A tryptophan set between two prolines marked the binding site on the target, an ABC-type transport auxiliary lipoprotein component domain-containing protein from Roseobacteraceae. All structures and outcomes described here were predicted by a model, and none was measured in an experiment.

The target sequence was: MKTSFAIAALIAPVMTLGACSSDVRLSVPEVPSEVRANSSYPSLEVRLVSLPTYAGEETVATQNADGTITANAGLLWADDPARSLTMALARQLTQITGATVAPEPWPFDAYPAGRVDIRFSDLLAQADGTLLLAGQYFVVDSEGRGRDRARLFRITETIDGTGSPADIARARSAALAKLAEEIVQNGL

The 89-residue minibinder began as: MSPRERLQQVIQRFRESLRDFAQRLEALPPSPARRRLLSDVRYYRDALDGIEARIDRLDDGMMNYDADSLERHSARLQRLVDEEQRRNQ

Folding the sequences together gives this model.
């Protein structure tokens, strides 16, 4: 009885490589500010923002009902959050003030009149259905005129809709627009 | 050394570092962090090109400002690349 069928061929490794797990990337839409205000600084450098470790990777950080944070759920921002937040903030400040605003490294010949440095303690989709941006920002006058500012902030935005990944991305952008408004109104 | 000579040296060192970072990152398995760091390498290459294109218009204060900025970014990226390489050992 020779049952040496090609049964082993059935087990031939389908080299279906586990590398196929698709990460979902979130494009972060712009949420424009309707605020317009003059800036005391005709030019501003935005320093690369600082993020806590759990938020510094491309993964979207979400809070579970028990308060723990999940940062590796296969859900990714479309780009590096530190760099994308820095660029988005520079755009928001430009739109609000009409000043010359750029992320570092500074691309102009003349020294920036002021610098904005943001140190986030939180970037988190919270269990209560809000997006949290919290931390401290600094505005430094390059001429040392005693106008430096350091301010704490805590901004929450409701994650609208069904709480989908896209709703989280919109909430992040809305929260950043509110931070830009806070900086212009109280830091500049 | 003059601010111009300093800035030119910092640019050259950072270009060398960026080549090293790219080689080390490309030797790692694909990952979100690897992709992000390679994107940062490209970003800083473009920034260095921009500074070189306008270096003759910069005054000494601005040359020192750019040199300080580039040193901070180089040091930060070095730490991130080293950390990522350690995670893959």
């Amino acid at each position: 009885m020779k049952t040496s069928f090609a049964i082993a061929a059935l087990i031939a490794p389908v080299m279906t490589l586990g590398a196929c797990s698709s990460d979902v990337r979130l494009s972060v839409p712009e949420v424009p500010s309707e605020v317009r205000a003059n800036s005391s600084y005709p030019s501003l450098e935005v320093r690369l923002v600082s993020l806590p470790t759990y938020a510094g990777e491309e993964t979207v950080a979400t809070q579970n009902a028990d308060g723990t944070i999940t940062a590796n759920a296969g859900l990714l921002w479309a780009d590096d959050p530190a760099r994308s937040l820095t660029m988005a903030l520079a755009r928001q400040l430009t739109q609000i003030t009409g000043a010359t605003v750029a992320p570092e490294p500074w691309p102009f010949d003349a020294y920036p009149a002021g610098r904005v440095d943001i140190r986030f303690s939180d970037l988190l989709a919270q269990a209560d259905g809000t997006l949290l941006l919290a931390g401290q920002y600094f505005v430094v006058d390059s001429e040392g005129r005693g106008r430096d500012r350091a301010r704490l902030f805590r901004i929450t935005e409701t994650i609208d809709g069904t709480g989908s990944p896209a709703d989280i991305a919109r909430a992040r952008s809305a929260a950043l627009a509110k931070l830009a408004e806070e900086i212009v109104q109280n830091g500049l | 050394m003059s601010p111009r000579e300093r800035l030119q040296q910092v640019i050259q060192r950072f270009r060398e570092s960026l080549r090293d970072f790219a080689q080390r990152l490309e030797a790692l398995p694909p990952s979100p962090a690897r992709r992000r760091l390679l994107s940062d390498v490209r970003y800083y290459r473009d920034a260095l090109d921009g500074i070189e294109a306008r270096i003759d218009r910069l005054d000494d204060g601005m040359m020192n400002y750019d040199a300080d900025s580039l040193e901070r970014h180089s040091a930060r990226l070095q730490r991130l690349v080293d950390e990522e390489q350690r995670r893959n050992q």

The binder faced the target with its second and third helices. These spanned the loop around that tryptophan, target W106, and a charged patch that included target E58, D80 and R83. Each variant was compared with the parent sequence, meaning the best design at that point.

D40L and R57H, both in binder helix 2, were predicted to destabilize the complex severely. In the parent sequence, D40 formed a salt bridge with target R83, and R57 formed one with target D109. Leucine is uncharged and histidine mostly neutral, so the loss of both charge pairs may explain why the model could no longer place the binder reliably.

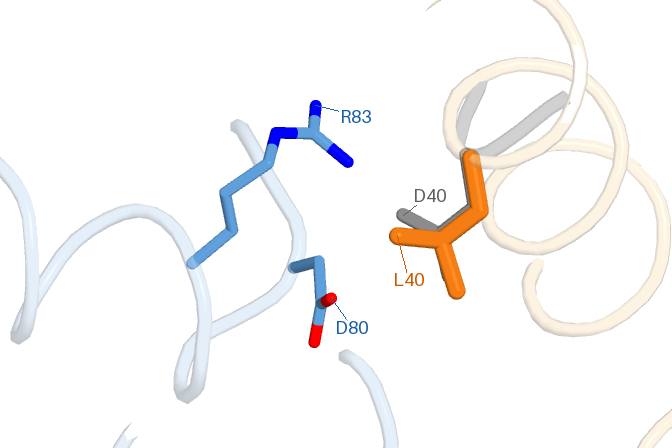
D40L is overlaid on the parent pose, with the old side chain in gray, the new one in orange, and target D80 and R83 in blue. Dashes in these pictures mark polar contacts in a single prediction; the text follows the consensus of the predictions, so the two can differ.

With M62L and H73S in helix 3, predicted affinity decreased. Leucine kept the methionine's contact with target Y111 and also reached D109 and A110. The short serine, however, gave up the histidine's hydrogen bond and packing with target E104, while binder Y43 lost touch with target M87. These losses apparently outweighed the added packing.

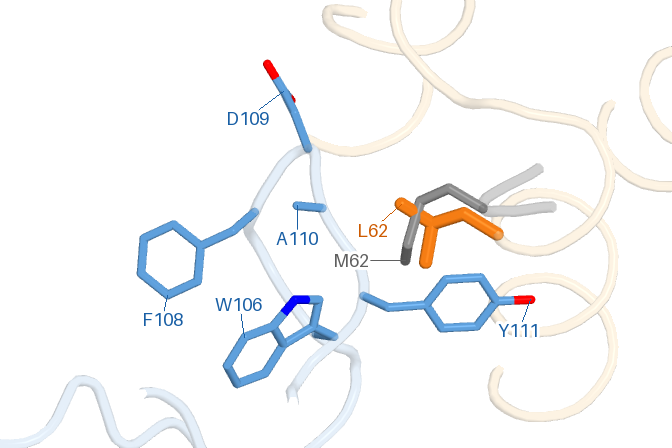
M62L is shown beside target W106, F108, D109, A110 and Y111.

A variant carrying P32D and R54Y in helix 2 was far less likely to bind, by the model. Binder P32 had rested against target L76, and R54 had donated hydrogen bonds to the backbone of target W106, P107 and F108. No dependable arrangement emerged. Aspartate is a poor partner for leucine, and tyrosine lacks arginine's array of donors, so either mutation could have contributed.

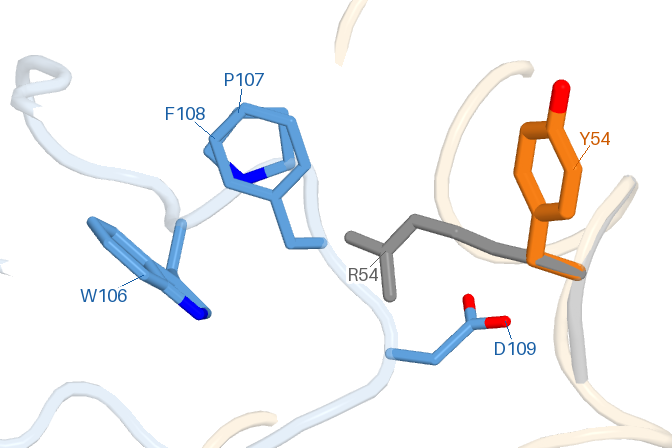
R54Y is superposed on the parent pose along target W106 to D109.

L58I, in the loop between helices 2 and 3, and D66N, in helix 3, were together predicted to be advantageous. Isoleucine lay against target D109 as leucine had, and asparagine, like aspartate, only grazed target W106. Elsewhere, binder R36 gained a salt bridge to target E57. The nearly unchanged local contacts did not explain the improvement. Both mutations were carried forward into the parent sequence.

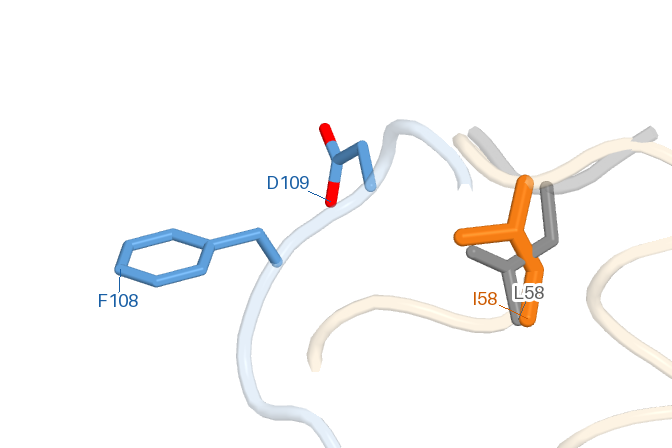
L58I appears next to target F108 and D109.

Predicted affinity fell sharply when R36K was combined with R54Y in helix 2. Binder R36 had paired with target E57 and lain against E58 and D80, while R54 had bonded to the backbone of target W106 and P107 and paired with D109. The variant found no convincing position. Since lysine preserves charge, the cause may have been the loss of arginine's broad hydrogen-bonding group at either site, or of the charge at 54.

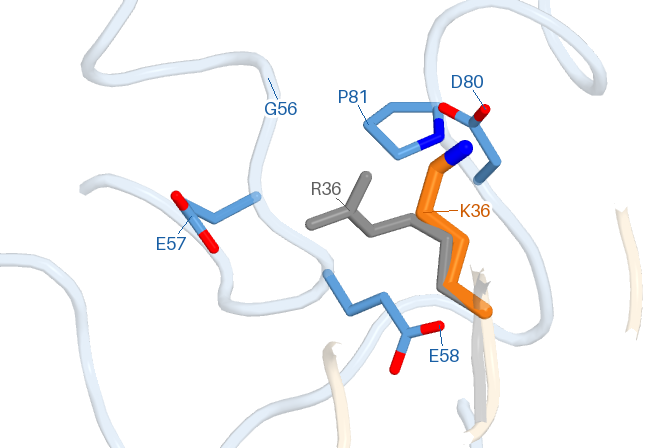
R36K is laid onto the parent pose near target E57, E58 and D80.

D40S in helix 2, paired with M62L in helix 3, was predicted to be highly damaging. Serine could not reproduce the salt bridge from binder D40 to target R83, and the methionine that had touched target A110 and Y111 was also gone. The binding mode became uncertain. Because M62L had earlier been compatible with a defined interface, suspicion fell more on D40S, although it was not tested alone.

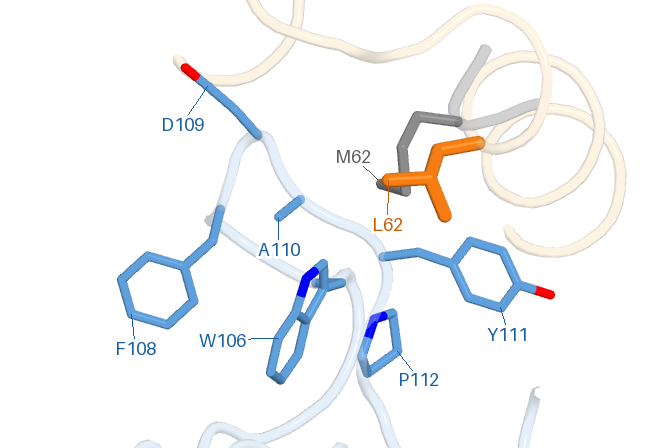
M62L is set on the parent pose among target W106, D109, A110 and Y111.

The loop reversion I58L and the helix 3 mutation N66G made binding much less likely, by the model. Binder I58 had contacted target D109, and N66 had brushed target W106, but the variant could not be placed with confidence. Leucine at 58 had supported an interface in the starting design, which pointed toward the glycine, a flexible residue that tends to weaken helices.

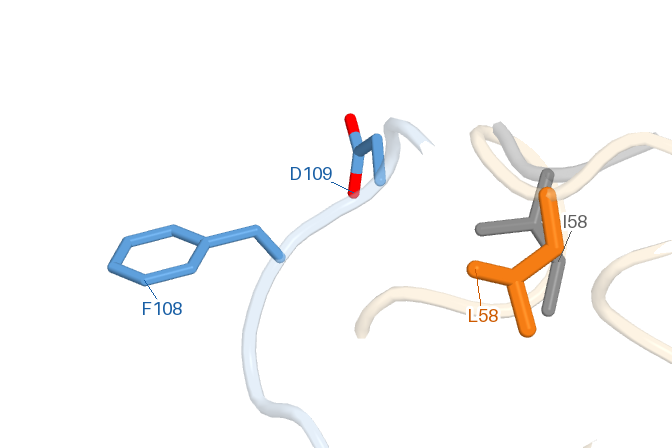
I58L is overlaid on the parent pose beside target F108 and D109.

Introducing R35D in helix 2 and R72Y in helix 3 greatly decreased predicted affinity. Both arginines had touched like charges, binder R35 at target R25 and binder R72 at target R47, yet replacing them left no well-defined complex. R72 had also formed a salt bridge with target E104, and losing that bridge or the arginines' packing may have cost more than any relief of repulsion returned.

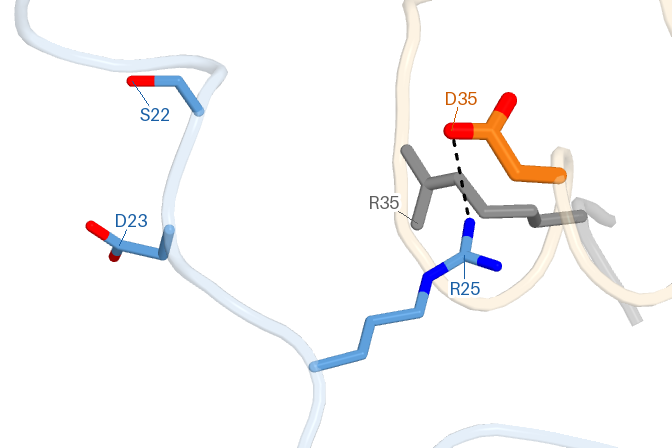
R35D is drawn with target S22, D23 and R25.

L28M, in the loop before helix 2, and H73L, in helix 3, were predicted to stabilize the complex. Binder residue 28 made no lasting target contact in either form. Leucine at 73 surrendered the hydrogen bond to target E104 but still lay against L48 and E104 and now reached P105, suggesting that a nonpolar side chain suited this spot. The backbone of binder A33 gained a hydrogen bond to target E58, and binder R36 moved its salt bridge from target E57 to E58 and met D79. Binder Y43 lost its contacts with target E104 and P105. Both mutations joined the parent sequence, their separate contributions unresolved.

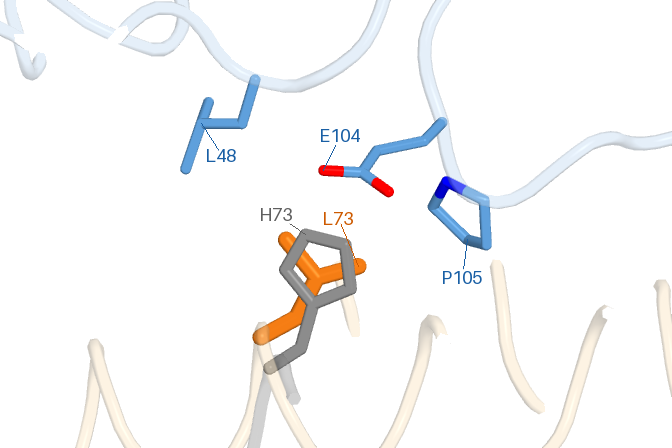
H73L is shown with target L48, E104 and P105.

The pairing of P32Y in helix 2 with Y65Q in helix 3 was predicted to be very damaging. Binder P32 had touched target L76, while Y65 had hydrogen-bonded to target E45 and nestled against Y111 and P112. No reliable structure was obtained. Glutamine presumably lacked the ring surface for that packing, and tyrosine may have been too bulky in place of proline.

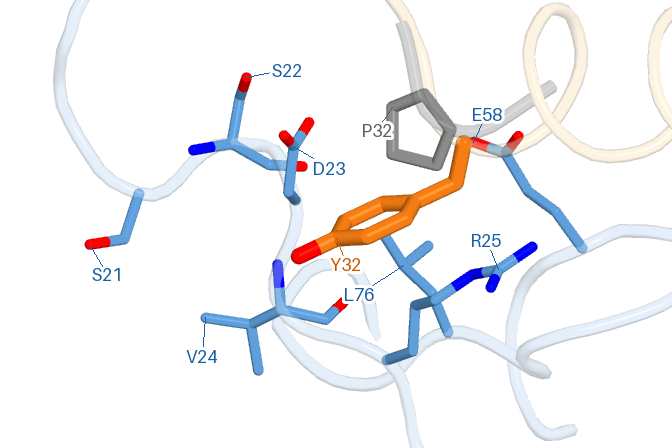
P32Y is superposed on the parent pose near target R25, E58 and L76.

R54Y in helix 2 and Y65H in helix 3 were expected to destabilize the complex greatly. Tyrosine at 54 still lay along the target loop and bonded to the W106 backbone, but lost the hydrogen bonds to P107 and F108 and the salt bridge to D109. Histidine at 65 retained target E45 and Y111 but no longer reached P112. Binder A33 and N66 also lost hydrogen bonds, to target E58 and the W106 backbone respectively. Each replacement seemed to do only part of its predecessor's job.

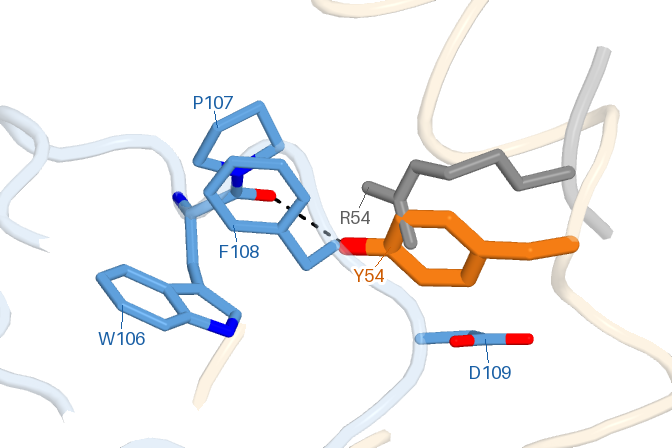
R54Y is shown alongside target W106, P107, F108 and D109.

Y65W and L80E, both in helix 3, lowered predicted affinity. Tryptophan kept the hydrogen bond to target E45 and the contact with P112, but exchanged Y111 for S142. Binder L80 had only skimmed target D80, and glutamate, possibly repelled by that acid, made no persistent contact. Although binder R76 gained a hydrogen bond to the backbone of target V49, binder A33 and R36 lost their bonds to target E58.

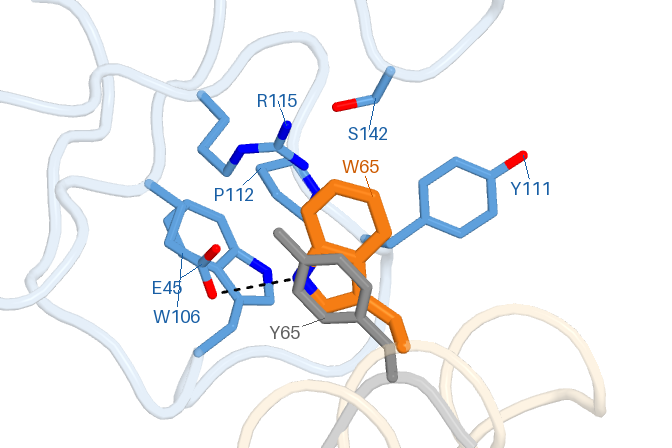
Y65W appears among target E45, Y111, P112 and S142.

By the model, a variant with D40N in helix 2 and L73F in helix 3 was far less likely to bind. Asparagine, similar to aspartate in size but neutral, lost the salt bridge to target R83. Phenylalanine stayed against target E104 and P105 but left L48, and binder Y43 and I51 parted from target M87 and P105 respectively. A need for negative charge at 40 would fit all the replacements tried there, though the larger ring at 73 may also have mattered.

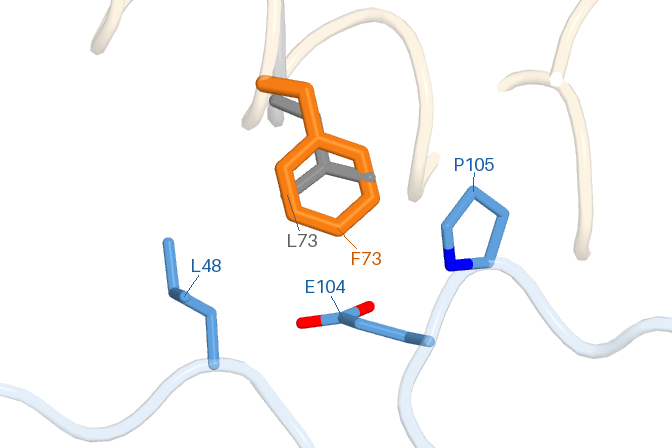
L73F is drawn beside target L48, E104 and P105.

I51V in helix 2 and N66V in helix 3 brought a large decrease in predicted affinity. Binder I51 had leaned on target P105, and N66 had hydrogen-bonded to the backbone of target W106. The model settled on no clear placement, perhaps because valine has less reach than isoleucine, offers no side-chain hydrogen bond and is a modest helix former.

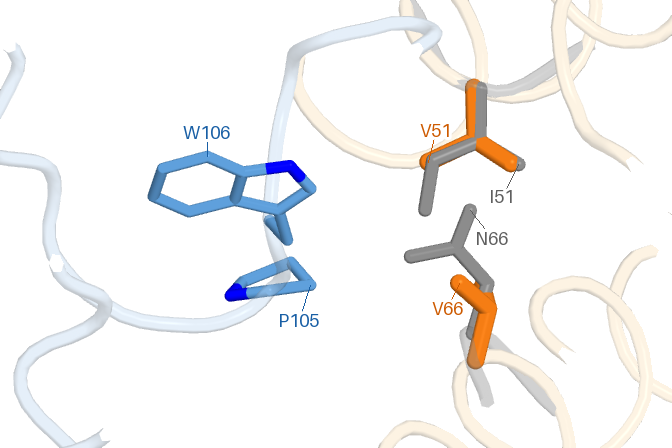
I51V and N66V are laid onto the parent pose by target P105 and W106.

The helix 3 mutations N66Y and L73S were predicted to destabilize the complex strongly. Tyrosine put a large ring where asparagine had met the backbone of target W106, and serine removed the nonpolar bulk that had covered target L48, E104 and P105. Without a trustworthy structure, crowding and lost packing remained conjectures, although the latter agreed with the earlier serine at 73.

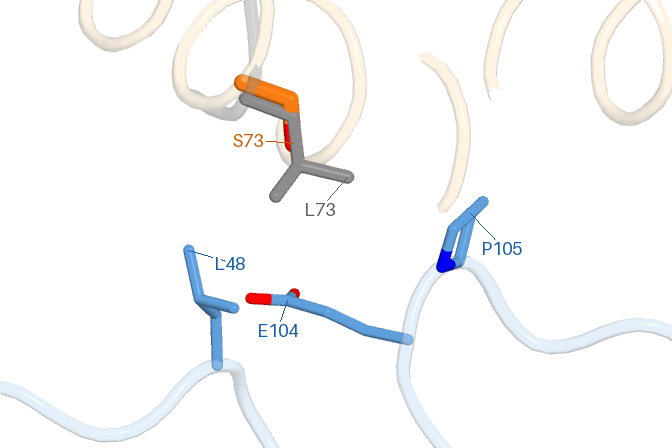
L73S is overlaid on the parent pose with target L48, E104 and P105.

The best design overall carried L28M, L58I, D66N and H73L. Its interface was modelled with confidence, and it was predicted to be far more likely to bind than the starting design.

Its sequence was: MSPRERLQQVIQRFRESLRDFAQRLEAMPPSPARRRLLSDVRYYRDALDGIEARIDRIDDGMMNYNADSLERLSARLQRLVDEEQRRNQ

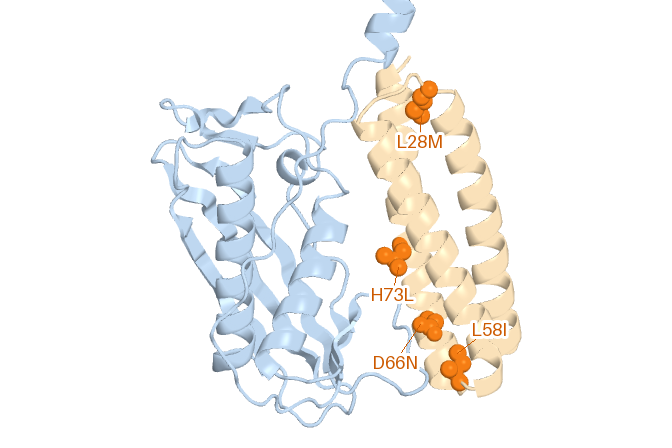
The final complex is shown with the target in pale blue, the binder in pale orange, and the side chains changed from the start as orange spheres.

Taken together, the predictions favored a binder that combined charge pairing with close nonpolar packing. On helix 2, this meant arginine at 36 for target E58, aspartate at 40 for target R83, and arginines at 54 and 57 for target D109, with binder R54 also bonding to the target backbone from W106 to F108. Aliphatic side chains at binder 51 and 73 covered target P105. On helix 3, tyrosine at 65 joined target E45, Y111 and P112, asparagine at 66 met the backbone of target W106, and arginine at 72 paired with target E104. Because mutations came in pairs, these preferences remained inferences. The predictions disfavored variants that neutralized binder position 40, put tyrosine at 54, replaced the tyrosine at 65 or the asparagine at 66, or placed serine or phenylalanine at 73.